The target was the head-tail adaptor protein from Paracoccus, or possibly one domain of it, and its residues carry no prefix: MSEDHLRSGRRRDTVVFQSPVESRDRDGKLVQGWEDQFTVSAHVKPLRGSEAVMQARVSARAPAILSVRLSAQTLRIMADWRAVVEGRIFDLKELPRRTNRPRFLEMLVEAGG

The starting antibody Fv, numbered sequentially along its heavy (H:) and light (L:) chains, was: VH: EVQLVQSGAEVKKPGESLRISCKGSGYSFTDYYITWVRQMPGKGLEWMGRIYPGNGKTNYSPSFQGHVTISADKSISTAYLQWSSLKASDTAMYYCARDRDPDLFDFDYWGQGTLVTVSS VL: DIQMTQSPSSLSASVGDRVTITCRASQSVYRLLNWYQQKPGKAPKLLIYAADSLQSGVPSRFSGSGSGTDFTLTISSLQPEDFATYYCQQSADQKSPTFGQGTKVEIK

Computed backbone of the complex, before any changes:
């Protein structure tokens, strides 16, 4: 869902979640592709400081935490999916997990360099 | 306190019609789907279908499509399950339940059940 | 239809035991799985939703886990009031949400 522009000061991003699929290239060879599954509103928190340093050392990529509402759509997200935020691709690093906020899921993601 | 109160037990003969009811209270009745679940004697649970009382939209399990009718009267916060012609195989316990989230089908409150016995 | 198969069909256990019930789906249901408890003569009661989220008012000895096709309900320390039949239910197929056949838990 699109961001609610009536809520001043809120940071909401439109995120497209994609699942992996096999497809054929122009030569007929099977290659890994991506299929759009759904689009949801999410909060994207880039990791900074000691958290970012620890995550960067593991993967050498730009880590962030995505938060989405728990729903039938977001409960379909698997650890081998990816998220697209304003054209930038984030790989999921974990299966979405519950938080202390009811009805929300969080997941560690990393943007490629 | 959310409550779903169902109509009483029914003993019917094959071929008879029947409508059983489920009255909701303690919440905004029109904001939640009401689901019907069948439990045949000694058997498990079967989802039959549901209605959104706010607009009357129904969804039926393929197994029950055309065999029962689900309806609601939002002015009295009541959902209904009805048969035009009962069969002996309709003998079962019938529950109504509230769909807390229409996409998760997590049924958070249930009626006490209505036992329907169909015998000659 | 997505078929849900529970194991075991029944079990007997003592108060204080750890009890594990499994549920297997015929195809992936992702994390769209709920667990219910039904005591004899009573309506079902929601225990777990979204595979592992505990419903409000349910004792913390109940927990759920799993994703995809394999799911587990665990009772960490069985109590006398836990005598019941337990059902899993998928909602990945929104045209035909289906329940498992049930697992009866008897207290010795």
């Amino acid at each position: 869902m699109s961001e609610d522009h009536l809520r001043s000061g809120r940071r909401r991003d439109t995120v497209v979640f994609q699942s992996p699929v096999e497809s054929r290239d122009r030569d007929g060879k099977l290659v890994q592709g991506w299929e759009d599954q759904f689009t949801v509103s999410a909060h994207v928190k880039p990791l900074r400081g000691s958290e970012a340093v620890m995550q960067a050392r593991v993967s050498a990529r730009a880590p962030a935490i995505l938060s989405v509402r728990l729903s039938a759509q977001t409960l379909r997200i698997m650890a081998d999916w990816r998220a697209v935020v304003e054209g930038r691709i984030f790989d999921l690093k974990e299966l979405p997990r519950r938080t202390n906020r009811p009805r929300f899921l969080e997941m560690l993601v990393e943007a490629g360099g | 306190e959310v409550q779903l109160v169902q109509s009483g037990a029914e003993v019917k003969k094959p071929g008879e019609s029947l409508r059983i009811s489920c009255k909701g209270s303690g919440y905004s009745f029109t904001d939640y789907y009401i689901t019907w679940v069948r439990q045949m004697p000694g058997k498990g649970l079967e989802w039959m279908g549901r209605i959104y009382p706010g607009n009357g939209k129904t969804n039926y399990s393929p197994s029950f499509q055309g065999h029962v009718t689900i309806s609601a009267d939002k002015s009295i916060s009541t959902a209904y399950l009805q048969w035009s012609s009962l069969k002996a195989s309709d003998t079962a316990m019938y529950y109504c339940a509230r769909d807390r989230d229409p996409d998760l089908f997590d049924f958070d409150y249930w009626g006490q059940g209505t036992l329907v016995t169909v015998s000659s | 239809d997505i078929q849900m198969t529970q194991s075991p069909s029944s079990l007997s256990a003592s108060v204080g035991d750890r009890v594990t019930i499994t549920c297997r789906a015929s195809q992936s249901v992702y994390r769209l799985l709920n667990w219910y408890q039904q005591k004899p003569g009573k309506a079902p009661k929601l225990l777990i939703y979204a595979a592992d989220s505990l419903q409000s008012g349910v004792p913390s000895r109940f927990s759920g886990s799993g994703s995809g096709t394999d799911f587990t309900l665990t009772i960490s320390s069985l109590q006398p009031e836990d005598f019941a039949t337990y059902y899993c239910q998928q909602s990945a197929d929104q045209k035909s949400p289906t329940f498992g056949q049930g697992t009866k838990v008897e207290i010795k």

All structures and effects on binding are computed estimates that have not been tested experimentally.

With H:D103W/L:S53V in place, the binder was predicted to underperform the starting design, which remained the reference. H:Asp103 in CDR-H3 had rested against Ala72, while L:Ser53 in CDR-L2 had grazed Leu70 and Arg98. The variant could not be placed reliably on the target. Tryptophan may have been too bulky beside Ala72, but the two substitutions could not be separated.

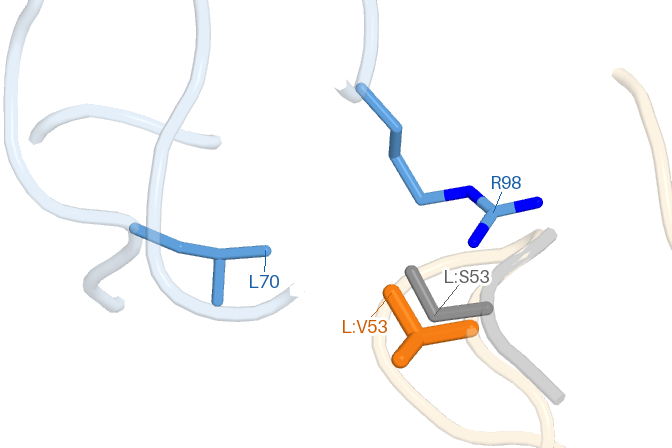
L:S53V is shown with Leu70 and Arg98, the old side chain in gray, the new one in orange and target residues in blue. Only one of the repeated predictions is pictured each time, with dashes for its possible hydrogen bonds; only those that persist from model to model count as bonds in the text.

For H:R100Q/L:A92Y, the computed verdict was inconsequential, and the reference stayed. H:Arg100 in CDR-H3 had held a positive charge close to Arg103. The neutral glutamine packed against that residue instead, as did L:Tyr49. L:Tyr92 in CDR-L3 only brushed Arg76, where the alanine had made no lasting contact. Meanwhile, L:Arg31 lost its backbone hydrogen bond with Leu75 and L:Asp52 its salt bridge with Arg98, so gains and losses may have cancelled.

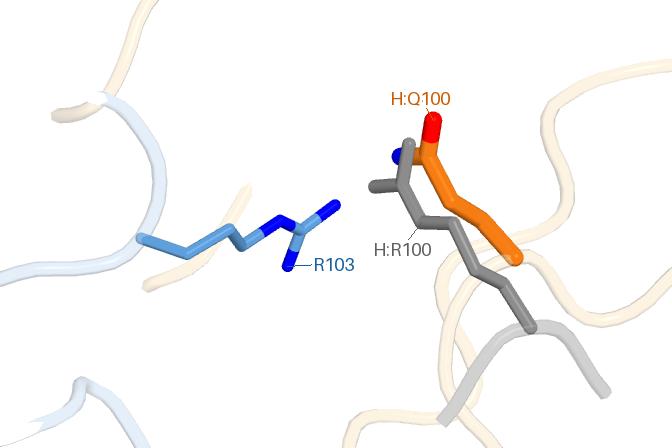
H:R100Q is shown with Arg103.

The H:D106E/L:Y30L pair sharply reduced predicted affinity and was dropped. L:Tyr30 in CDR-L1 had lain against Arg76 and Met78, and H:Asp106 in CDR-H3 had sat at the edge of Arg103. No dependable complex emerged. Leucine lacks the flat ring that can lie along an arginine, which may have mattered, though the longer acid could also have been responsible.

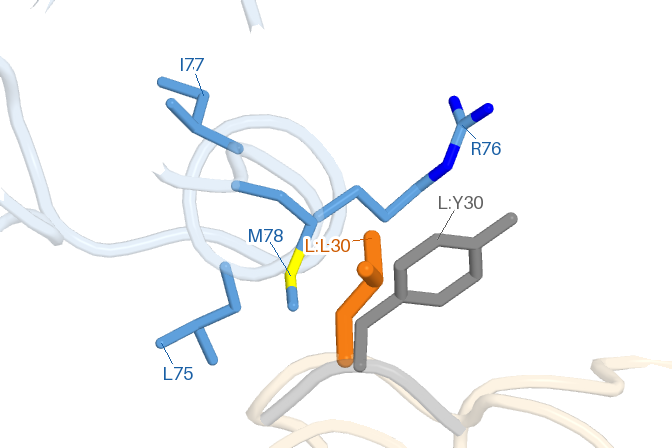
L:Y30L is overlaid on the earlier design's pose, with Leu75, Arg76, Ile77 and Met78.

With L:Y30W/L:S53W in place, the binder was predicted to roughly match the reference, which was retained. L:Trp30 kept the tyrosine's contacts with Arg76 and Met78, and L:Trp53 covered Leu70, Arg98 and Leu105, well beyond the serine's reach. However, L:Ala50 left Leu70 and the salt bridge from L:Asp52 to Arg98 disappeared. The large ring in CDR-L2 may have gained its contacts at its neighbors' expense.

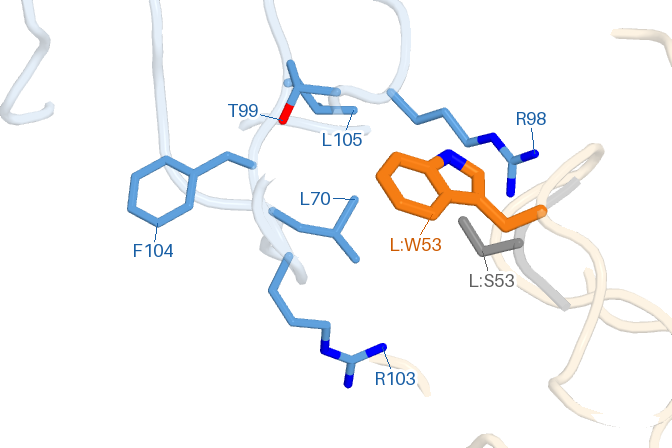
L:S53W is shown with Leu70, Arg98, Thr99, Arg103, Phe104 and Leu105.

The H:T30A/H:R100E variant was computed to be detrimental and was set aside. H:Thr30 in CDR-H1 had no persistent contact with the target, and replacing H:Arg100 with an acid should in principle have turned repulsion from Arg103 into attraction. Yet the binder's placement became uncertain, and the earlier contacts did not explain why.

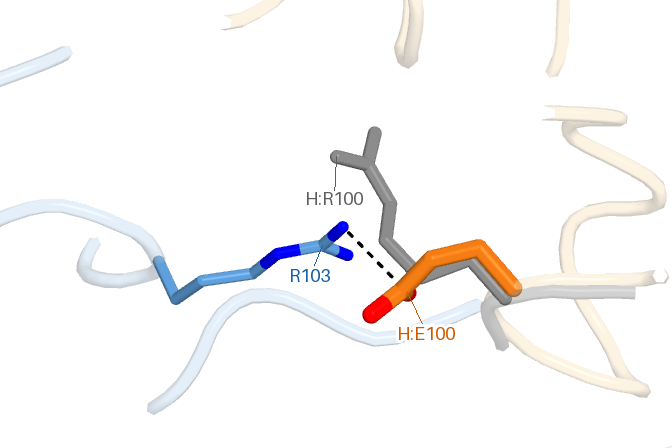
H:R100E is shown with Arg103.

The H:R100E/L:D52Q pair greatly lowered predicted affinity, leaving the reference unchanged. Besides reversing the charge near Arg103, it removed L:Asp52, which had held Arg98 through packing, a backbone hydrogen bond and a salt bridge. Glutamine can form hydrogen bonds but cannot pair charges. That loss plausibly contributed to the lack of a well-defined complex.

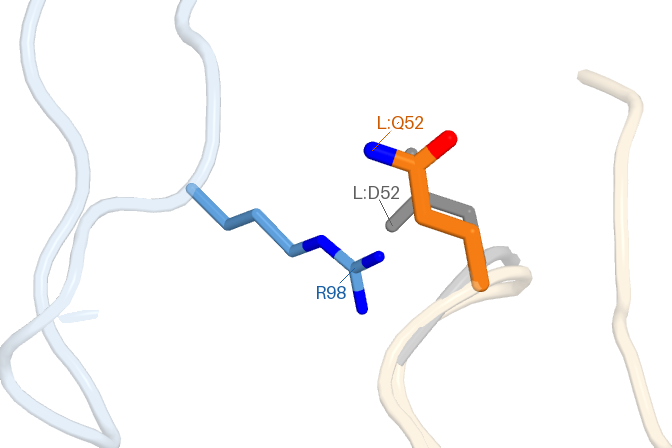
L:D52Q is shown with Arg98.

With H:R100E/H:D103M in place, the binder was predicted to fall far short of the reference and was not kept. The same charge reversal was now accompanied by a longer, nonpolar side chain where H:Asp103 had met Ala72. Again no binding mode stood out. As with tryptophan earlier, H:103 may have tolerated extra bulk poorly, although neither replacement was tested alone.

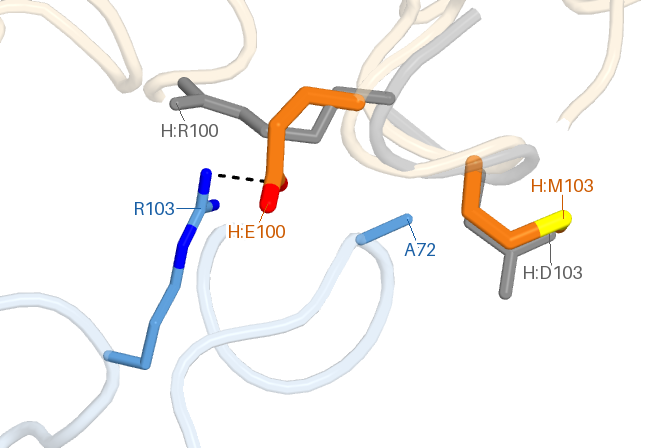
H:D103M/H:R100E is shown with Ala72 and Arg103.

For H:D101W/L:L32F, the computed verdict was strongly detrimental, and both substitutions were discarded. H:Asp101 in CDR-H3 had formed a salt bridge with Arg103, and L:Leu32 in CDR-L1 had fitted against Ala72 and Leu75. The variant found no convincing position. Losing the charge pair, crowding the small hydrophobic patch, or both could have accounted for this.

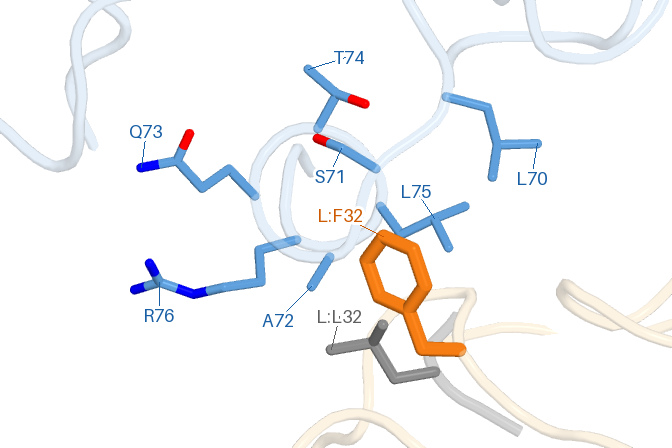
L:L32F is overlaid on the earlier design's pose, with Leu70, Ser71, Ala72, Gln73, Thr74, Leu75 and Arg76.

The L:Y30W/L:R31S pair enhanced predicted affinity and became the reference. L:Arg31 had packed on Leu75 and Leu95 and hydrogen-bonded to the backbones of Leu75 and Pro96. The serine gave these up for a hydrogen bond to Arg98, and the binder shifted. L:Trp30 now lay across Ala72, Leu75 and Arg76, leaving behind the tyrosine's contact with Met78.

In the new position, H:Asp101 gained a salt bridge with Arg69, H:Arg100 packed on Arg103, and H:Asp103 moved from Ala72 to Ser71. H:Leu104 lost Ala72 and L:Ala50 lost Leu70. Since L:Y30W had brought no net gain alongside L:S53W, removing a long, positive side chain from this arginine-rich surface may have allowed the better fit, but neither substitution was isolated.

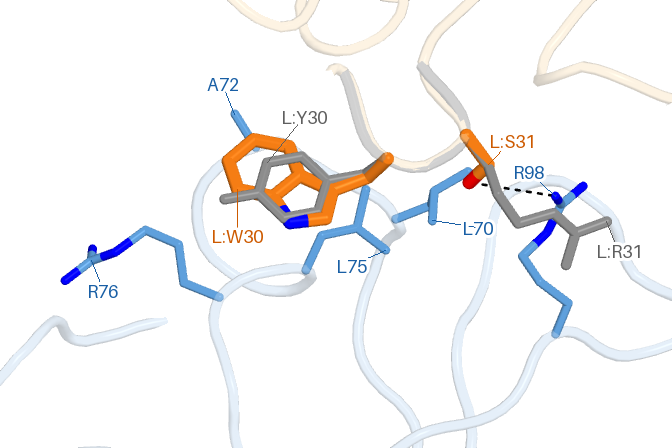
L:R31S/L:Y30W is shown with the old binder overlaid on the new pose, beside Leu70, Ala72, Leu75, Arg76 and Arg98.

With H:D103N/L:L32F in place, the binder was predicted to perform far below the new reference, which stood. H:Asp103 had touched Ser71, and L:Leu32 had nestled among Leu70, Ala72 and Leu75. No reliable pose remained. Phenylalanine again may have overfilled the leucine's site. Asparagine is about the size of aspartate, so any harm at H:103 more likely came from lost charge, a feature shared by every replacement there.

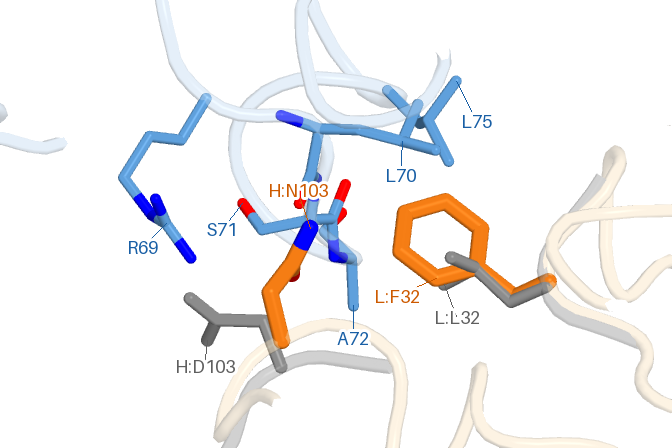
H:D103N/L:L32F is overlaid on the earlier design's pose, with Arg69, Leu70, Ser71, Ala72 and Leu75.

The H:D101W/L:W30Y variant was computed to be highly detrimental and was not carried forward. It removed the acid that now bridged Arg69 and Arg103, and shrank the ring covering Ala72, Leu75 and Arg76. The complex could not be modeled with confidence. Tyrosine had served at L:30 in the starting design, making the lost salt bridges the likelier cause.

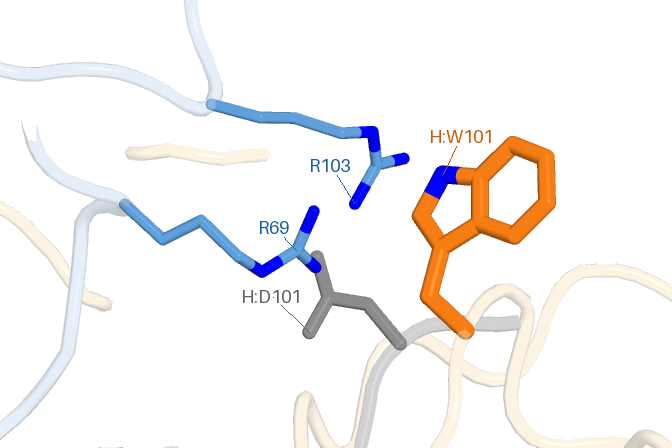
H:D101W is overlaid on the earlier design's pose, with Arg69 and Arg103.

The H:G54D/H:R100E/L:S53V combination raised predicted affinity and became the reference. H:Glu100 kept the arginine's packing on Arg103 but replaced the like-charge encounter with a salt bridge, despite coming near the negative Glu3. L:Val53 rested on Pro102 as the serine had, and position H:54 in CDR-H2 made no stable contact before or after.

The salt bridge was the most evident explanation, though all three substitutions came together. H:R100E and L:S53V had both appeared in poorer variants of the starting design, so their effect may have depended on their partner substitutions or on the shifted pose.

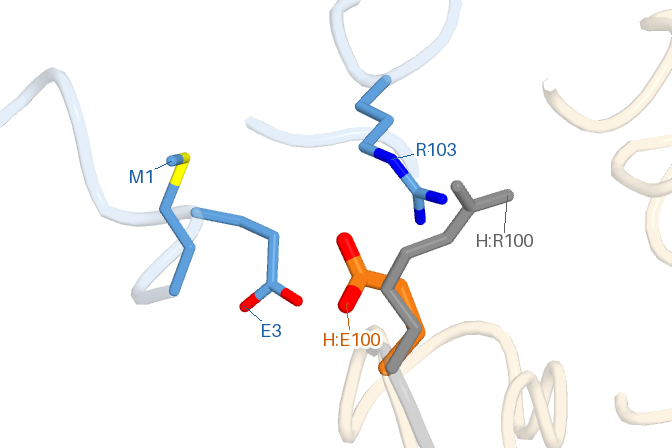
H:R100E is shown with Met1, Glu3 and Arg103.

With H:Y32F/L:L32D in place, the binder was predicted to trail the reference by a wide margin and was dropped. Neither aromatic residue at H:32 in CDR-H1 engaged the target. L:Asp32 abandoned the leucine's site among Leu70, Ala72 and Leu75, and the binder adopted a different pose, with the acid salt-bridged to Arg12 and hydrogen-bonded to Ser41. A charge was probably unsuited to the nonpolar patch, and the new polar contacts did not appear to compensate.

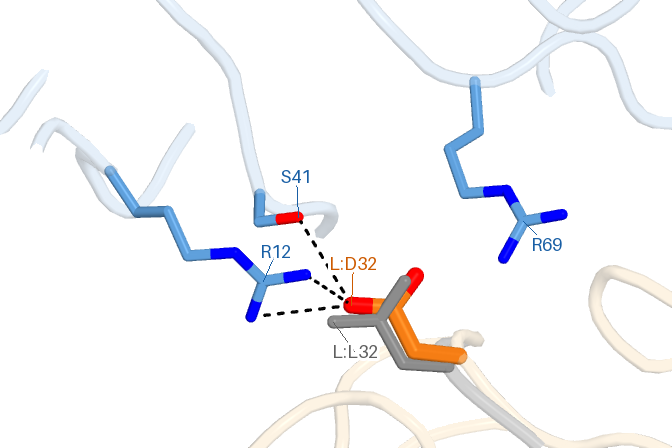
L:L32D is shown with the old binder overlaid on the new pose, beside Arg12, Ser41 and Arg69.

For L:S31V/L:P97I, the computed verdict was beneficial, and the variant became the reference. L:Ser31 had by then only skimmed Leu70, Leu75 and Arg98. Valine packed against Leu70 and Arg98, while neighboring L:Leu32 gave up Leu70. Its compact, branched side chain plausibly suited the leucine and the arginine's hydrocarbon stem. L:97 in CDR-L3 stayed clear of the target as either residue, though an indirect effect on the loop could not be excluded.

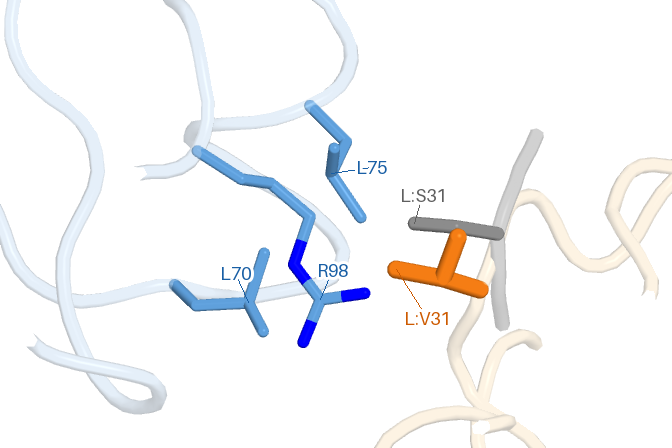
L:S31V is shown with Leu70, Leu75 and Arg98.

The H:D101W/L:Q94W pair severely reduced predicted affinity, and the reference was kept. L:Gln94 in CDR-L3 had only grazed Ala72, whereas H:Asp101 had paired with both Arg69 and Arg103. No credible pose was found. H:D101W had fared this way with every partner, suggesting that an aromatic ring could not stand in for the acid.

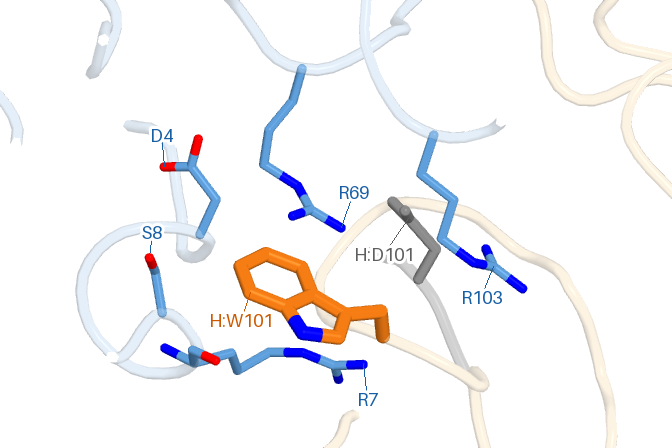
H:D101W is overlaid on the earlier design's pose, with Asp4, Arg7, Ser8, Arg69 and Arg103.

The best design carried H:G54D/H:R100E/L:Y30W/L:R31V/L:S53V/L:P97I relative to the start. It had a confidently modeled interface and was predicted to bind far better: VH: EVQLVQSGAEVKKPGESLRISCKGSGYSFTDYYITWVRQMPGKGLEWMGRIYPDNGKTNYSPSFQGHVTISADKSISTAYLQWSSLKASDTAMYYCARDEDPDLFDFDYWGQGTLVTVSS VL: DIQMTQSPSSLSASVGDRVTITCRASQSVWVLLNWYQQKPGKAPKLLIYAADVLQSGVPSRFSGSGSGTDFTLTISSLQPEDFATYYCQQSADQKSITFGQGTKVEIK

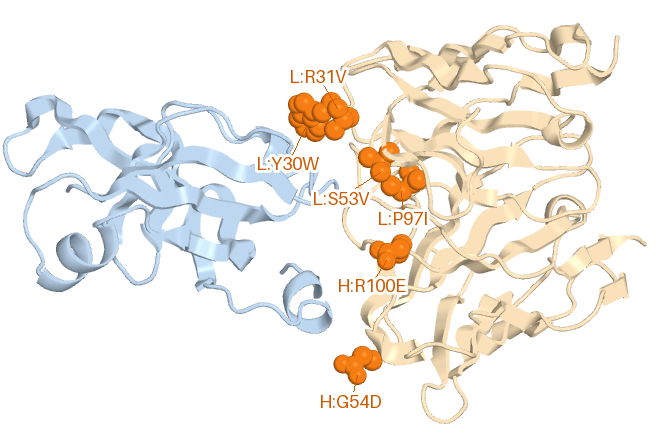
The final complex is shown with the target in pale blue, the binder in pale orange and the side chains that differ from the start as orange spheres.

The predictions favored acids facing the target's arginines. In the final complex, H:Glu100, H:Asp101 and H:Asp106 all paired with Arg103, with H:Glu100 also reaching Arg7 and H:Asp101 reaching Arg69. L:Asp52 held Arg98, supported by a backbone hydrogen bond from L:Ala50. The charge reversal at H:100 appeared in an improved design only after the CDR-L1 substitutions had shifted the pose.

Between those charges, the predictions favored well-fitted nonpolar side chains. A broad aromatic ring at L:30 covered Ala72 and the helical Leu75 and Arg76, and leucine at L:32 met Ala72 and Leu75. Valine at L:31 and H:Leu104 shared Leu70, valine at L:53 met Pro102, and H:Leu104 and the framework residue L:Tyr49 packed on Arg103.

The changes to avoid, each inferred from variants with more than one substitution, were removing the acid at H:101, H:103 or L:52, placing phenylalanine or a charge at L:32, and replacing the ring at L:30 with leucine. Added bulk at L:53 or L:92 brought no net predicted gain in the pairs tried, both of which lost the salt bridge to Arg98.